Student: A leucine near the start of a target helix lies in the middle of this binding site, with a proline and an isoleucine close by. What are we looking at?

Tutor: The target is YehT, a probable transcriptional regulatory protein from Capnocytophaga, or possibly one domain of it. All structures here are computed, and every verdict on binding is a prediction from a modelled interface, with nothing measured.

Student: The target sequence is: MNCLIIDDEPLARIGMERLIRQYSNLKVVGTFKNAVGVTDFLKKNEVHLLFLDIEMPGINGLELAKILPEQTLVIFTTAYSQYALESYEVDALDYLVKPITPERFKKAIAKAESYHQLLSEQKTDLEATDAQYISIRANRRNYRIAHSDILYIEALKDYVIIHTFTDRYITWINLKNIHSQLPESVFVRVNKSYVVNIQHISSYTHQFVYIGDTEIPIGRTYEVIEKLGN

The starting design, an 89-residue minibinder, is: GKSSSSSSSSKGFRKATEEELKDMLNQLRKLLKQGKTDKYFETYFLIFIDEFKKAFKDKDEAFKFMEKVFKDDPKVLKIFKKKTKKYYQ

The two are predicted to dock like this:
Amino acid sequence: MNCLIIDDEPLARIGMERLIRQYSNLKVVGTFKNAVGVTDFLKKNEVHLLFLDIEMPGINGLELAKILPEQTLVIFTTAYSQYALESYEVDALDYLVKPITPERFKKAIAKAESYHQLLSEQKTDLEATDAQYISIRANRRNYRIAHSDILYIEALKDYVIIHTFTDRYITWINLKNIHSQLPESVFVRVNKSYVVNIQHISSYTHQFVYIGDTEIPIGRTYEVIEKLGN
Amino acid sequence: GKSSSSSSSSKGFRKATEEELKDMLNQLRKLLKQGKTDKYFETYFLIFIDEFKKAFKDKDEAFKFMEKVFKDDPKVLKIFKKKTKKYYQ
């Protein structure tokens, strides 16, 4: 797994290199004193993880993180603990307060390696994008289901039924949680019991969406028509 | 798959340049003046001293370099000489 270190403080960069060498199998492919040239480097080089200092002159680490490729993992570093909430807003993998202890570093690296493993396993299955699949556990098996194959999802008490073109999958998850794992621009909750894929809606009225022969009512508090018009 | 371009960056430690050592000393001066905790300062000082000893094996050379960096700040120079002295015998 290839990483960058971005920090304007030389001892912080050296300290990070030592932690990486001693407690990980990461390969440092570059170090930067600021954000200048980082995005160009990412275009030319395979980088999986950034160790990114928040307090840098010019563009700060939080601002840089907003323009990184979505699949690039970020671990923020900072001298100040108050930035933890803001790092959450940019979906950082972890947040490390300087001076970084070996114990905290090892926890952050374990997260990064686990998440990178999951991304690599999804990538090796297909040359298609991994963002087009959801992984579920059903019938004591693990399935990968393409988003485009999902017609709608129906809630039943403590589980959901995922309706696809070919099969139905029953899994132990609530509707809110599975909806959060799907793109909200494509999957719309139409009532308490249904999430539909708008790409498979055959027709709709103010009261119903139709997916093939299936009629699904629109709940009164759900603003579904506004999303279908966009 | 597309082949990734190889980097020649190896696992070997290179010696810090004089400009890099100056930057490290200035970072430590900043930490000292900010009143950071002793543990914070000491953590980075230990990293610094390892790099500093690679570049300057002789105490007199090390002190001459620090004198050049901190020539306009004699109070800081005195503190850093005292702390560095422990690591040169």
């Amino acid at each position: 797994m290839n990483c960058l270190i971005i920090d304007d403080e030389p001892l912080a960069r050296i300290g990070m290199e030592r932690l990486i060498r001693q407690y990980s199998n990461l390969k440092v492919v570059g170090t930067f004193k600021n954000a200048v040239g980082v995005t160009d480097f990412l275009k030319k080089n395979e980088v999986h993880l950034l160790f990114l200092d928040i307090e840098m002159p010019g563009i700060n680490g939080l601002e840089l993180a907003k323009i990184l490729p979505e699949q690039t993992l970020v671990i923020f570093t900072t001298a100040y603990s108050q930035y933890a909430l803001e790092s959450y807003e940019v979906d950082a993998l972890d947040y490390l307060v300087k001076p970084i202890t070996p114990e905290r570093f090892k926890k952050a690296i374990a997260k990064a390696e686990s998440y990178h493993q999951l991304l690599s396993e999804q990538k090796t299955d297909l040359e298609a994008t991994d963002a087009q699949y959801i992984s579920i556990r059903a019938n004591r098996r693990n399935y990968r289901i393409a988003h485009s194959d999902i017609l709608y999802i129906e809630a039943l008490k403590d589980y959901v039924i995922i309706h696809t073109f070919t099969d139905r999958y029953i899994t132990w998850i609530n509707l809110k949680n599975i909806h959060s794992q799907l793109p909200e621009s494509v999957f719309v909750r139409v009532n308490k019991s249904y999430v539909v894929n708008i790409q498979h809606i055959s027709s709709y009225t103010h009261q119903f969406v139709y997916i093939g022969d299936t009629e699904i009512p629109i709940g009164r508090t759900y603003e579904v028509i506004e999303k279908l018009g966009n | 798959g597309k082949s990734s371009s190889s980097s020649s960056s190896s696992k070997g430690f290179r010696k810090a340049t004089e400009e890099e050592l100056k930057d490290m000393l200035n970072q430590l001066r900043k930490l000292l003046k900010q009143g950071k905790t002793d543990k914070y300062f000491e953590t980075y000082f230990l990293i610094f001293i390892d790099e500093f000893k690679k570049a300057f094996k002789d105490k007199d050379e090390a002190f001459k370099f620090m004198e050049k960096v901190f020539k306009d700040d004699p109070k800081v120079l005195k503190i850093f000489k005292k702390k560095t002295k422990k690591y040169y015998q």

How do they meet?

Tutor: Two binder helices surround that leucine, the target's Leu11. The second also reaches the target's Arg18 and Pro99, while the binder's N-terminal loop touches Arg21. Each mutant changes the binder and is compared with the incumbent, the best design so far.

Student: Take S8V+G12L. Binder Ser8 and Gly12 are loop residues with no lasting target contact.

Tutor: This mutant outperforms the start in silico and becomes the incumbent. The pose shifts: Val8 grazes the target's Val29, Gly30 and Thr31, Leu12 rests against its Glu17, and binder Lys11 loses a backbone hydrogen bond to Arg21. Nonpolar side chains may help the loop settle, though neither mutation can be credited alone.

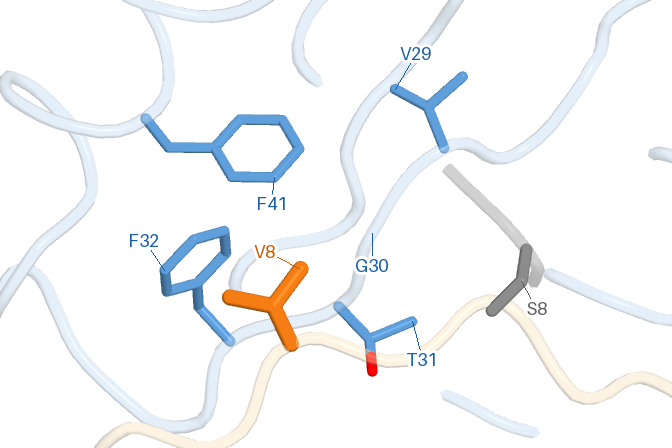
S8V near the target's Val29, Gly30 and Thr31, with the old binder laid onto the new pose, the old side chain gray, the new one orange and target residues blue. These views use one predicted model apiece and draw its polar contacts as dashes; the discussion ignores those that don't recur across predictions.

Student: What about S6G? That loop serine brushes the target's Phe32 and Val36.

Tutor: The modelled interaction is essentially unchanged, so the incumbent stays. Gly6 makes no steady contact, suggesting that those light touches contribute little at this stage.

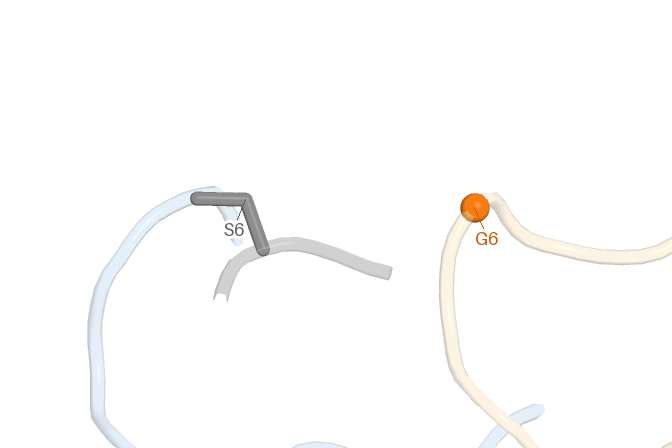
S6G, with the old binder laid onto the new pose and no target residue near enough to draw.

Student: And S9A+E51T? Loop Ser9 skims the target's Thr31, and Glu51, in the second helix, forms a salt bridge with the target's Arg18.

Tutor: It underperforms in silico. Ala9 loses its contact and Thr51 only grazes Arg18. Binder Val8 picks up the target's Val28, and binder Lys54 no longer sits close to Arg18's like charge, yet these do not compensate. The lost salt bridge is a likely cause, although Ser9 changes too.

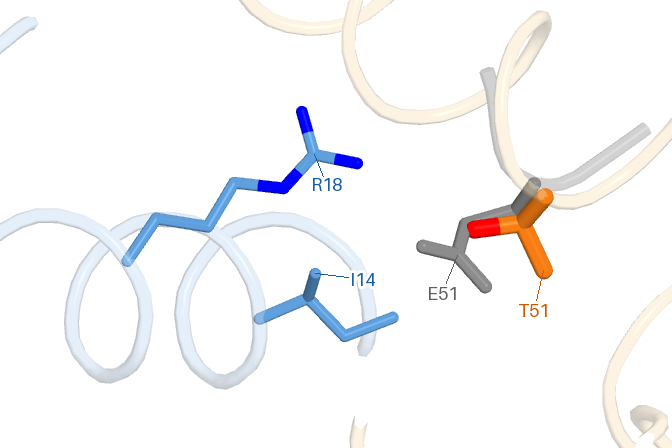
E51T beside the target's Ile14 and Arg18.

Student: Q27K changes the first helix, where Gln27 lies against the target's Glu9 and Leu11 and hydrogen-bonds to Leu11's backbone.

Tutor: The modelled interaction gets far weaker, and no reliable pose emerges. A lysine might seem attractive near Glu9, but it probably cannot replace a neutral amide's hydrogen bond to the backbone.

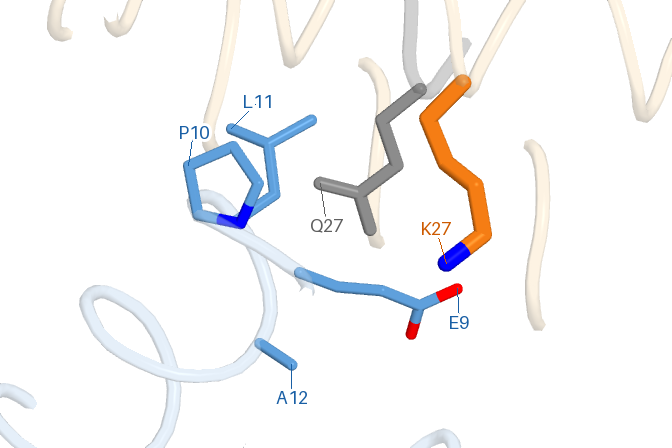
Q27K laid onto the earlier pose, with the target's Glu9, Pro10, Leu11 and Ala12.

Student: How does M24L fare? Met24, on the same helix, covers the target's Pro10, Leu11 and Ile14.

Tutor: It underperforms badly in silico, leaving the binder's placement uncertain. Both residues are hydrophobic, so leucine's forked shape may be the difficulty, but there are no dependable contacts to confirm that.

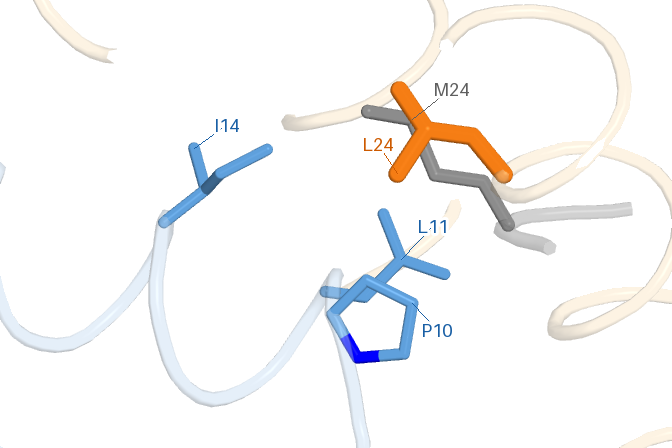
M24L with the target's Pro10, Leu11 and Ile14.

Student: Consider K39M+E51K. Loop Lys39 lightly touches the target's Pro99, and Glu51 pairs with its Arg18.

Tutor: Here the modelled interaction becomes much weaker, with no trustworthy pose. Lys51 would put a positive charge opposite Arg18, a plausible cause, though Met39 could share the blame.

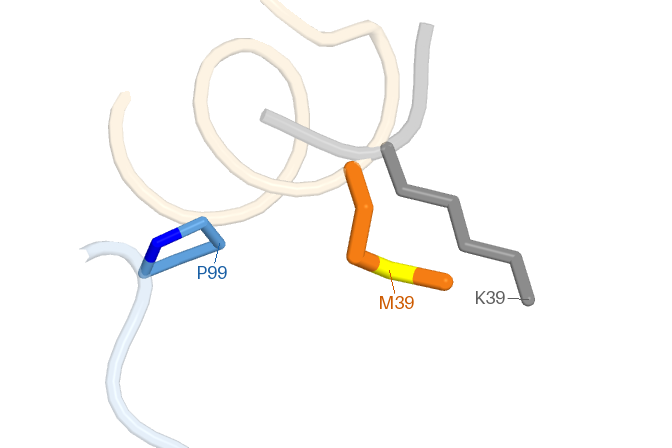
K39M laid onto the earlier pose, beside the target's Pro99.

Student: F13Y adds a hydroxyl to a loop phenylalanine that just reaches the target's Arg21.

Tutor: The mutant underperforms the incumbent in silico. Tyr13 actually sits more fully against Arg21, so the contacts do not explain the decline.

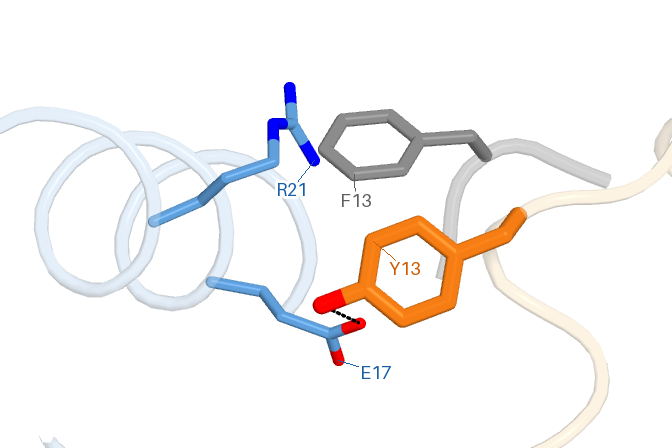
F13Y near the target's Glu17 and Arg21.

Student: What happens with S4E+I47M? Loop Ser4 has no steady partner, while Ile47, in the second helix, presses on the target's Leu11 and Ile14.

Tutor: The modelled interaction gets weaker. Glu4 also finds no partner, and Met47 lies against the target's Gly15 and Arg18 instead. Leaving the hydrophobic pair probably costs something, although the two mutations are not separated.

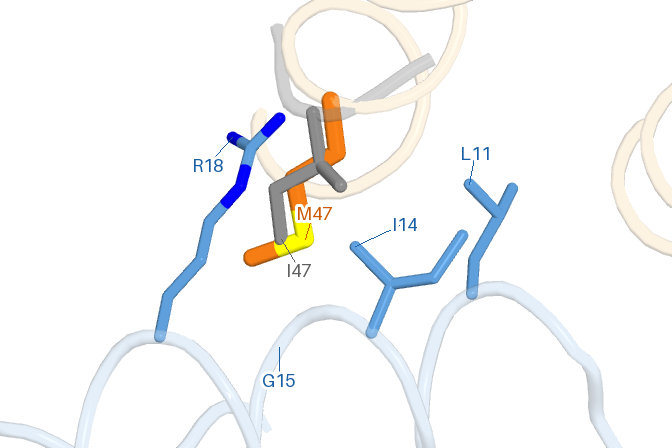
I47M among the target's Leu11, Ile14, Gly15 and Arg18.

Student: D23R reverses a charge on the first helix, where Asp23 grazes the target's Pro10.

Tutor: In silico, it underperforms. Arg23 packs against Pro10 and hydrogen-bonds to the backbone of the target's Asp8, but the pose moves. That movement may cost more than the new contacts supply.

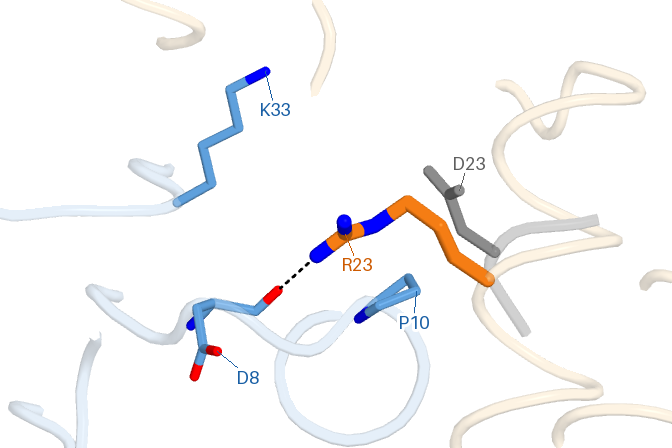
D23R with the target's Asp8, Pro10 and Lys33.

Student: E51D keeps the charge of the glutamate paired with the target's Arg18 and shortens it by one carbon.

Tutor: The modelled interaction weakens sharply, and the binder has no convincing placement. Reach apparently matters as well as charge. Still, the mutant carrying Thr51 keeps a pose, so a missing salt bridge alone cannot explain a drop this large.

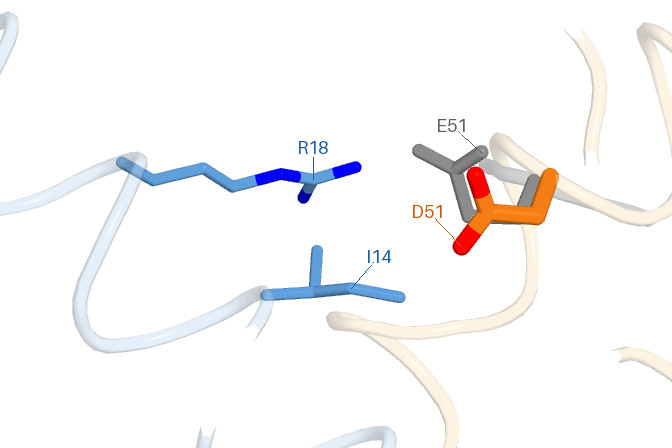
E51D laid onto the earlier pose, with the target's Ile14 and Arg18.

Student: And Y40R? Tyr40, in the second helix, rests on the target's Ala79, Lys98 and Pro99.

Tutor: It outperforms the incumbent in silico and takes its place. Arg40 touches the same residues, so the contacts offer no clear reason. Its positive charge may suit the target's nearby Glu9, despite the neighboring Lys98.

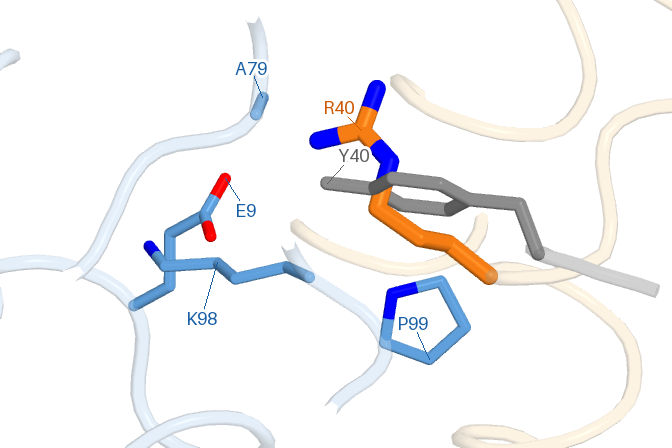
Y40R with the target's Glu9, Ala79, Lys98 and Pro99.

Student: M24Y puts a ring where methionine covers the target's Pro10, Leu11 and Ile14.

Tutor: The modelled interaction holds about level, and Met24 stays. Tyr24 covers the same patch. Since a bigger side chain fits, simple bulk is unlikely to be leucine's problem here.

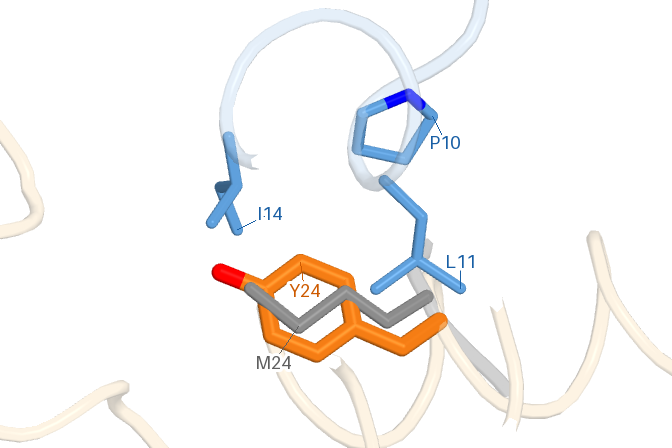
M24Y over the target's Pro10, Leu11 and Ile14.

Student: What about K11M? The binder's loop Lys11 now leans on the target's Ile14, close to the positive charge of its Arg13.

Tutor: The modelled interaction gets stronger, making this the incumbent. Met11 keeps the Ile14 contact without the like charge, which probably relieves repulsion. Binder Ser6 also settles against the target's Asn34, hydrogen-bonding to its side chain and backbone.

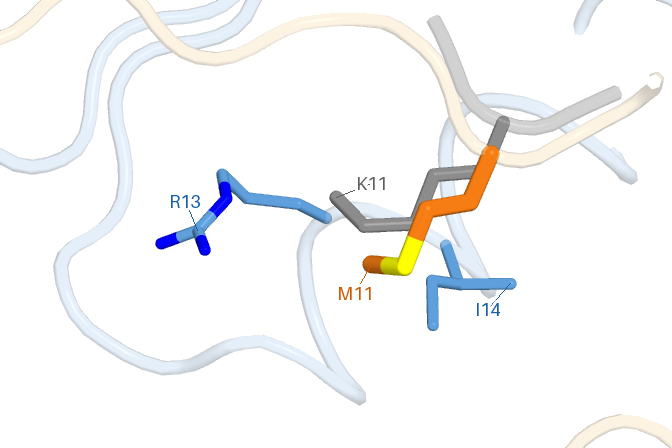
K11M beside the target's Arg13 and Ile14.

Student: M11T then swaps that methionine on the target's Ile14 for something small and polar.

Tutor: Thr11 outperforms Met11 in silico and is carried forward. It only brushes the target's Ile14 and Glu17. Binder Glu51 now packs against Ile14, while Ser6 loses its bond to Asn34's backbone. A small neutral residue may avoid the repulsion while leaving room for Glu51.

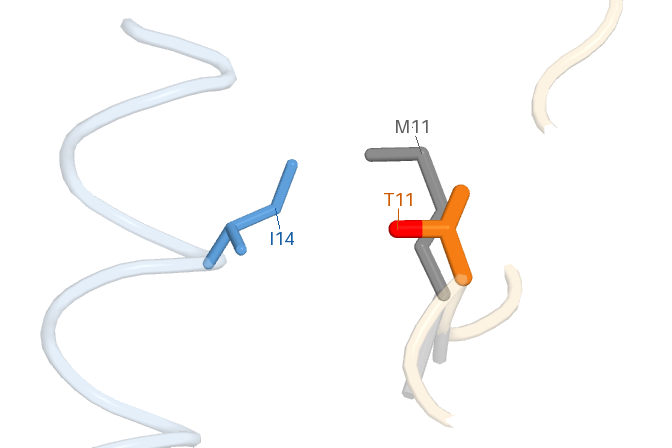
M11T next to the target's Ile14.

Student: Take M24Q+Q27N. Met24 covers the target's Pro10, Leu11 and Ile14, while Gln27 touches its Glu9, Pro10 and Leu11 and bonds to Leu11's backbone.

Tutor: Together they make the modelled interaction stronger, and both join the incumbent. Gln24 keeps Pro10 and Leu11 but releases Ile14. Asn27 retains the glutamine's contacts and adds a hydrogen bond to Glu9. Elsewhere, binder Ser6 regains Asn34's backbone, Arg40 leaves the target's Pro99, and Ile47 loses a contact with its Arg18. The shorter amide may fit better, but neither mutation is tested alone.

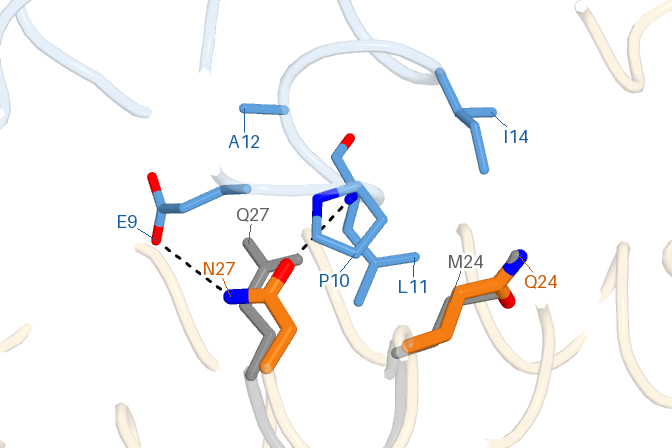
Q27N and M24Q with the target's Glu9, Pro10, Leu11, Ala12 and Ile14.

Student: How does S7Y do? Loop Ser7 lies against the target's Phe32.

Tutor: It performs about the same in silico, so the incumbent stands. Tyr7 spreads across the target's Gly30, Phe32 and Phe41, showing that wider contact need not improve a prediction.

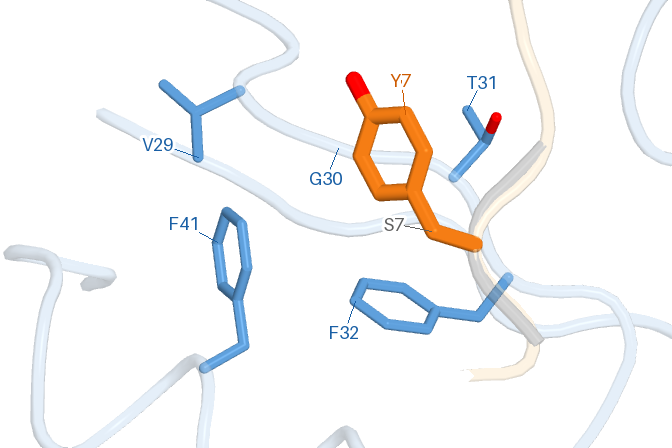
S7Y near the target's Val29, Gly30, Thr31, Phe32 and Phe41.

Student: Which design is best overall?

Tutor: The one carrying S8V+K11T+G12L+M24Q+Q27N+Y40R. It far outperforms the start in silico, and its interface is predicted with confidence.

Its sequence is: GKSSSSSVSSTLFRKATEEELKDQLNNLRKLLKQGKTDKRFETYFLIFIDEFKKAFKDKDEAFKFMEKVFKDDPKVLKIFKKKTKKYYQ

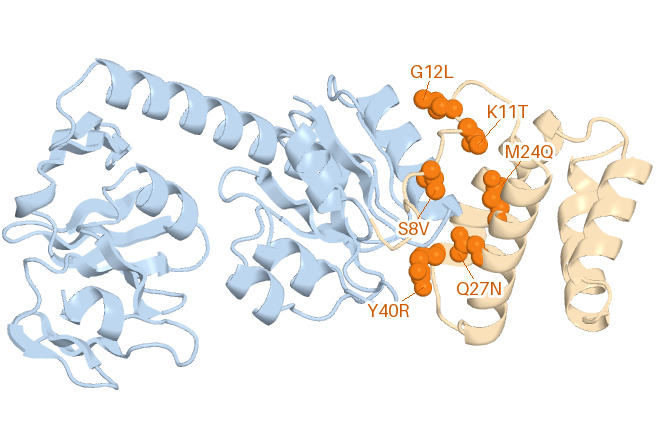
The final complex, with the target pale blue, the binder pale orange and side chains that differ from the start as orange spheres.

Student: So what does this target want from a binder?

Tutor: The predictions favor enclosing the target's Leu11 with binder Gln24, Asn27, Leu28, Tyr44, Ile47 and Phe48, with Ile47 also covering Ile14. Position 27 suits a neutral amide that bonds to Leu11's backbone. Position 24 accepts methionine, tyrosine or, alongside Asn27, glutamine.

Around that core, they favor acids facing the target's Arg18: binder Asp50 and a full-length glutamate at 51. Arginine suits binder position 40, and in the final model it forms a salt bridge with the target's Glu9.

In the binder's loop, Ser6 and Val8 hydrogen-bond along the target's stretch from Thr31 to Val36, Ser10 bonds to its Glu17, and Leu12 and Phe13 rest on its Arg21. Binder position 11 does best small and uncharged.

The predictions argue most strongly against leucine at binder position 24, lysine at 27 and aspartate at 51. They also disfavor lysine at 11, tyrosine at 13 and arginine at 23. Methionine at 47 and threonine or lysine at 51 look unwise too, though each appears only with a second mutation.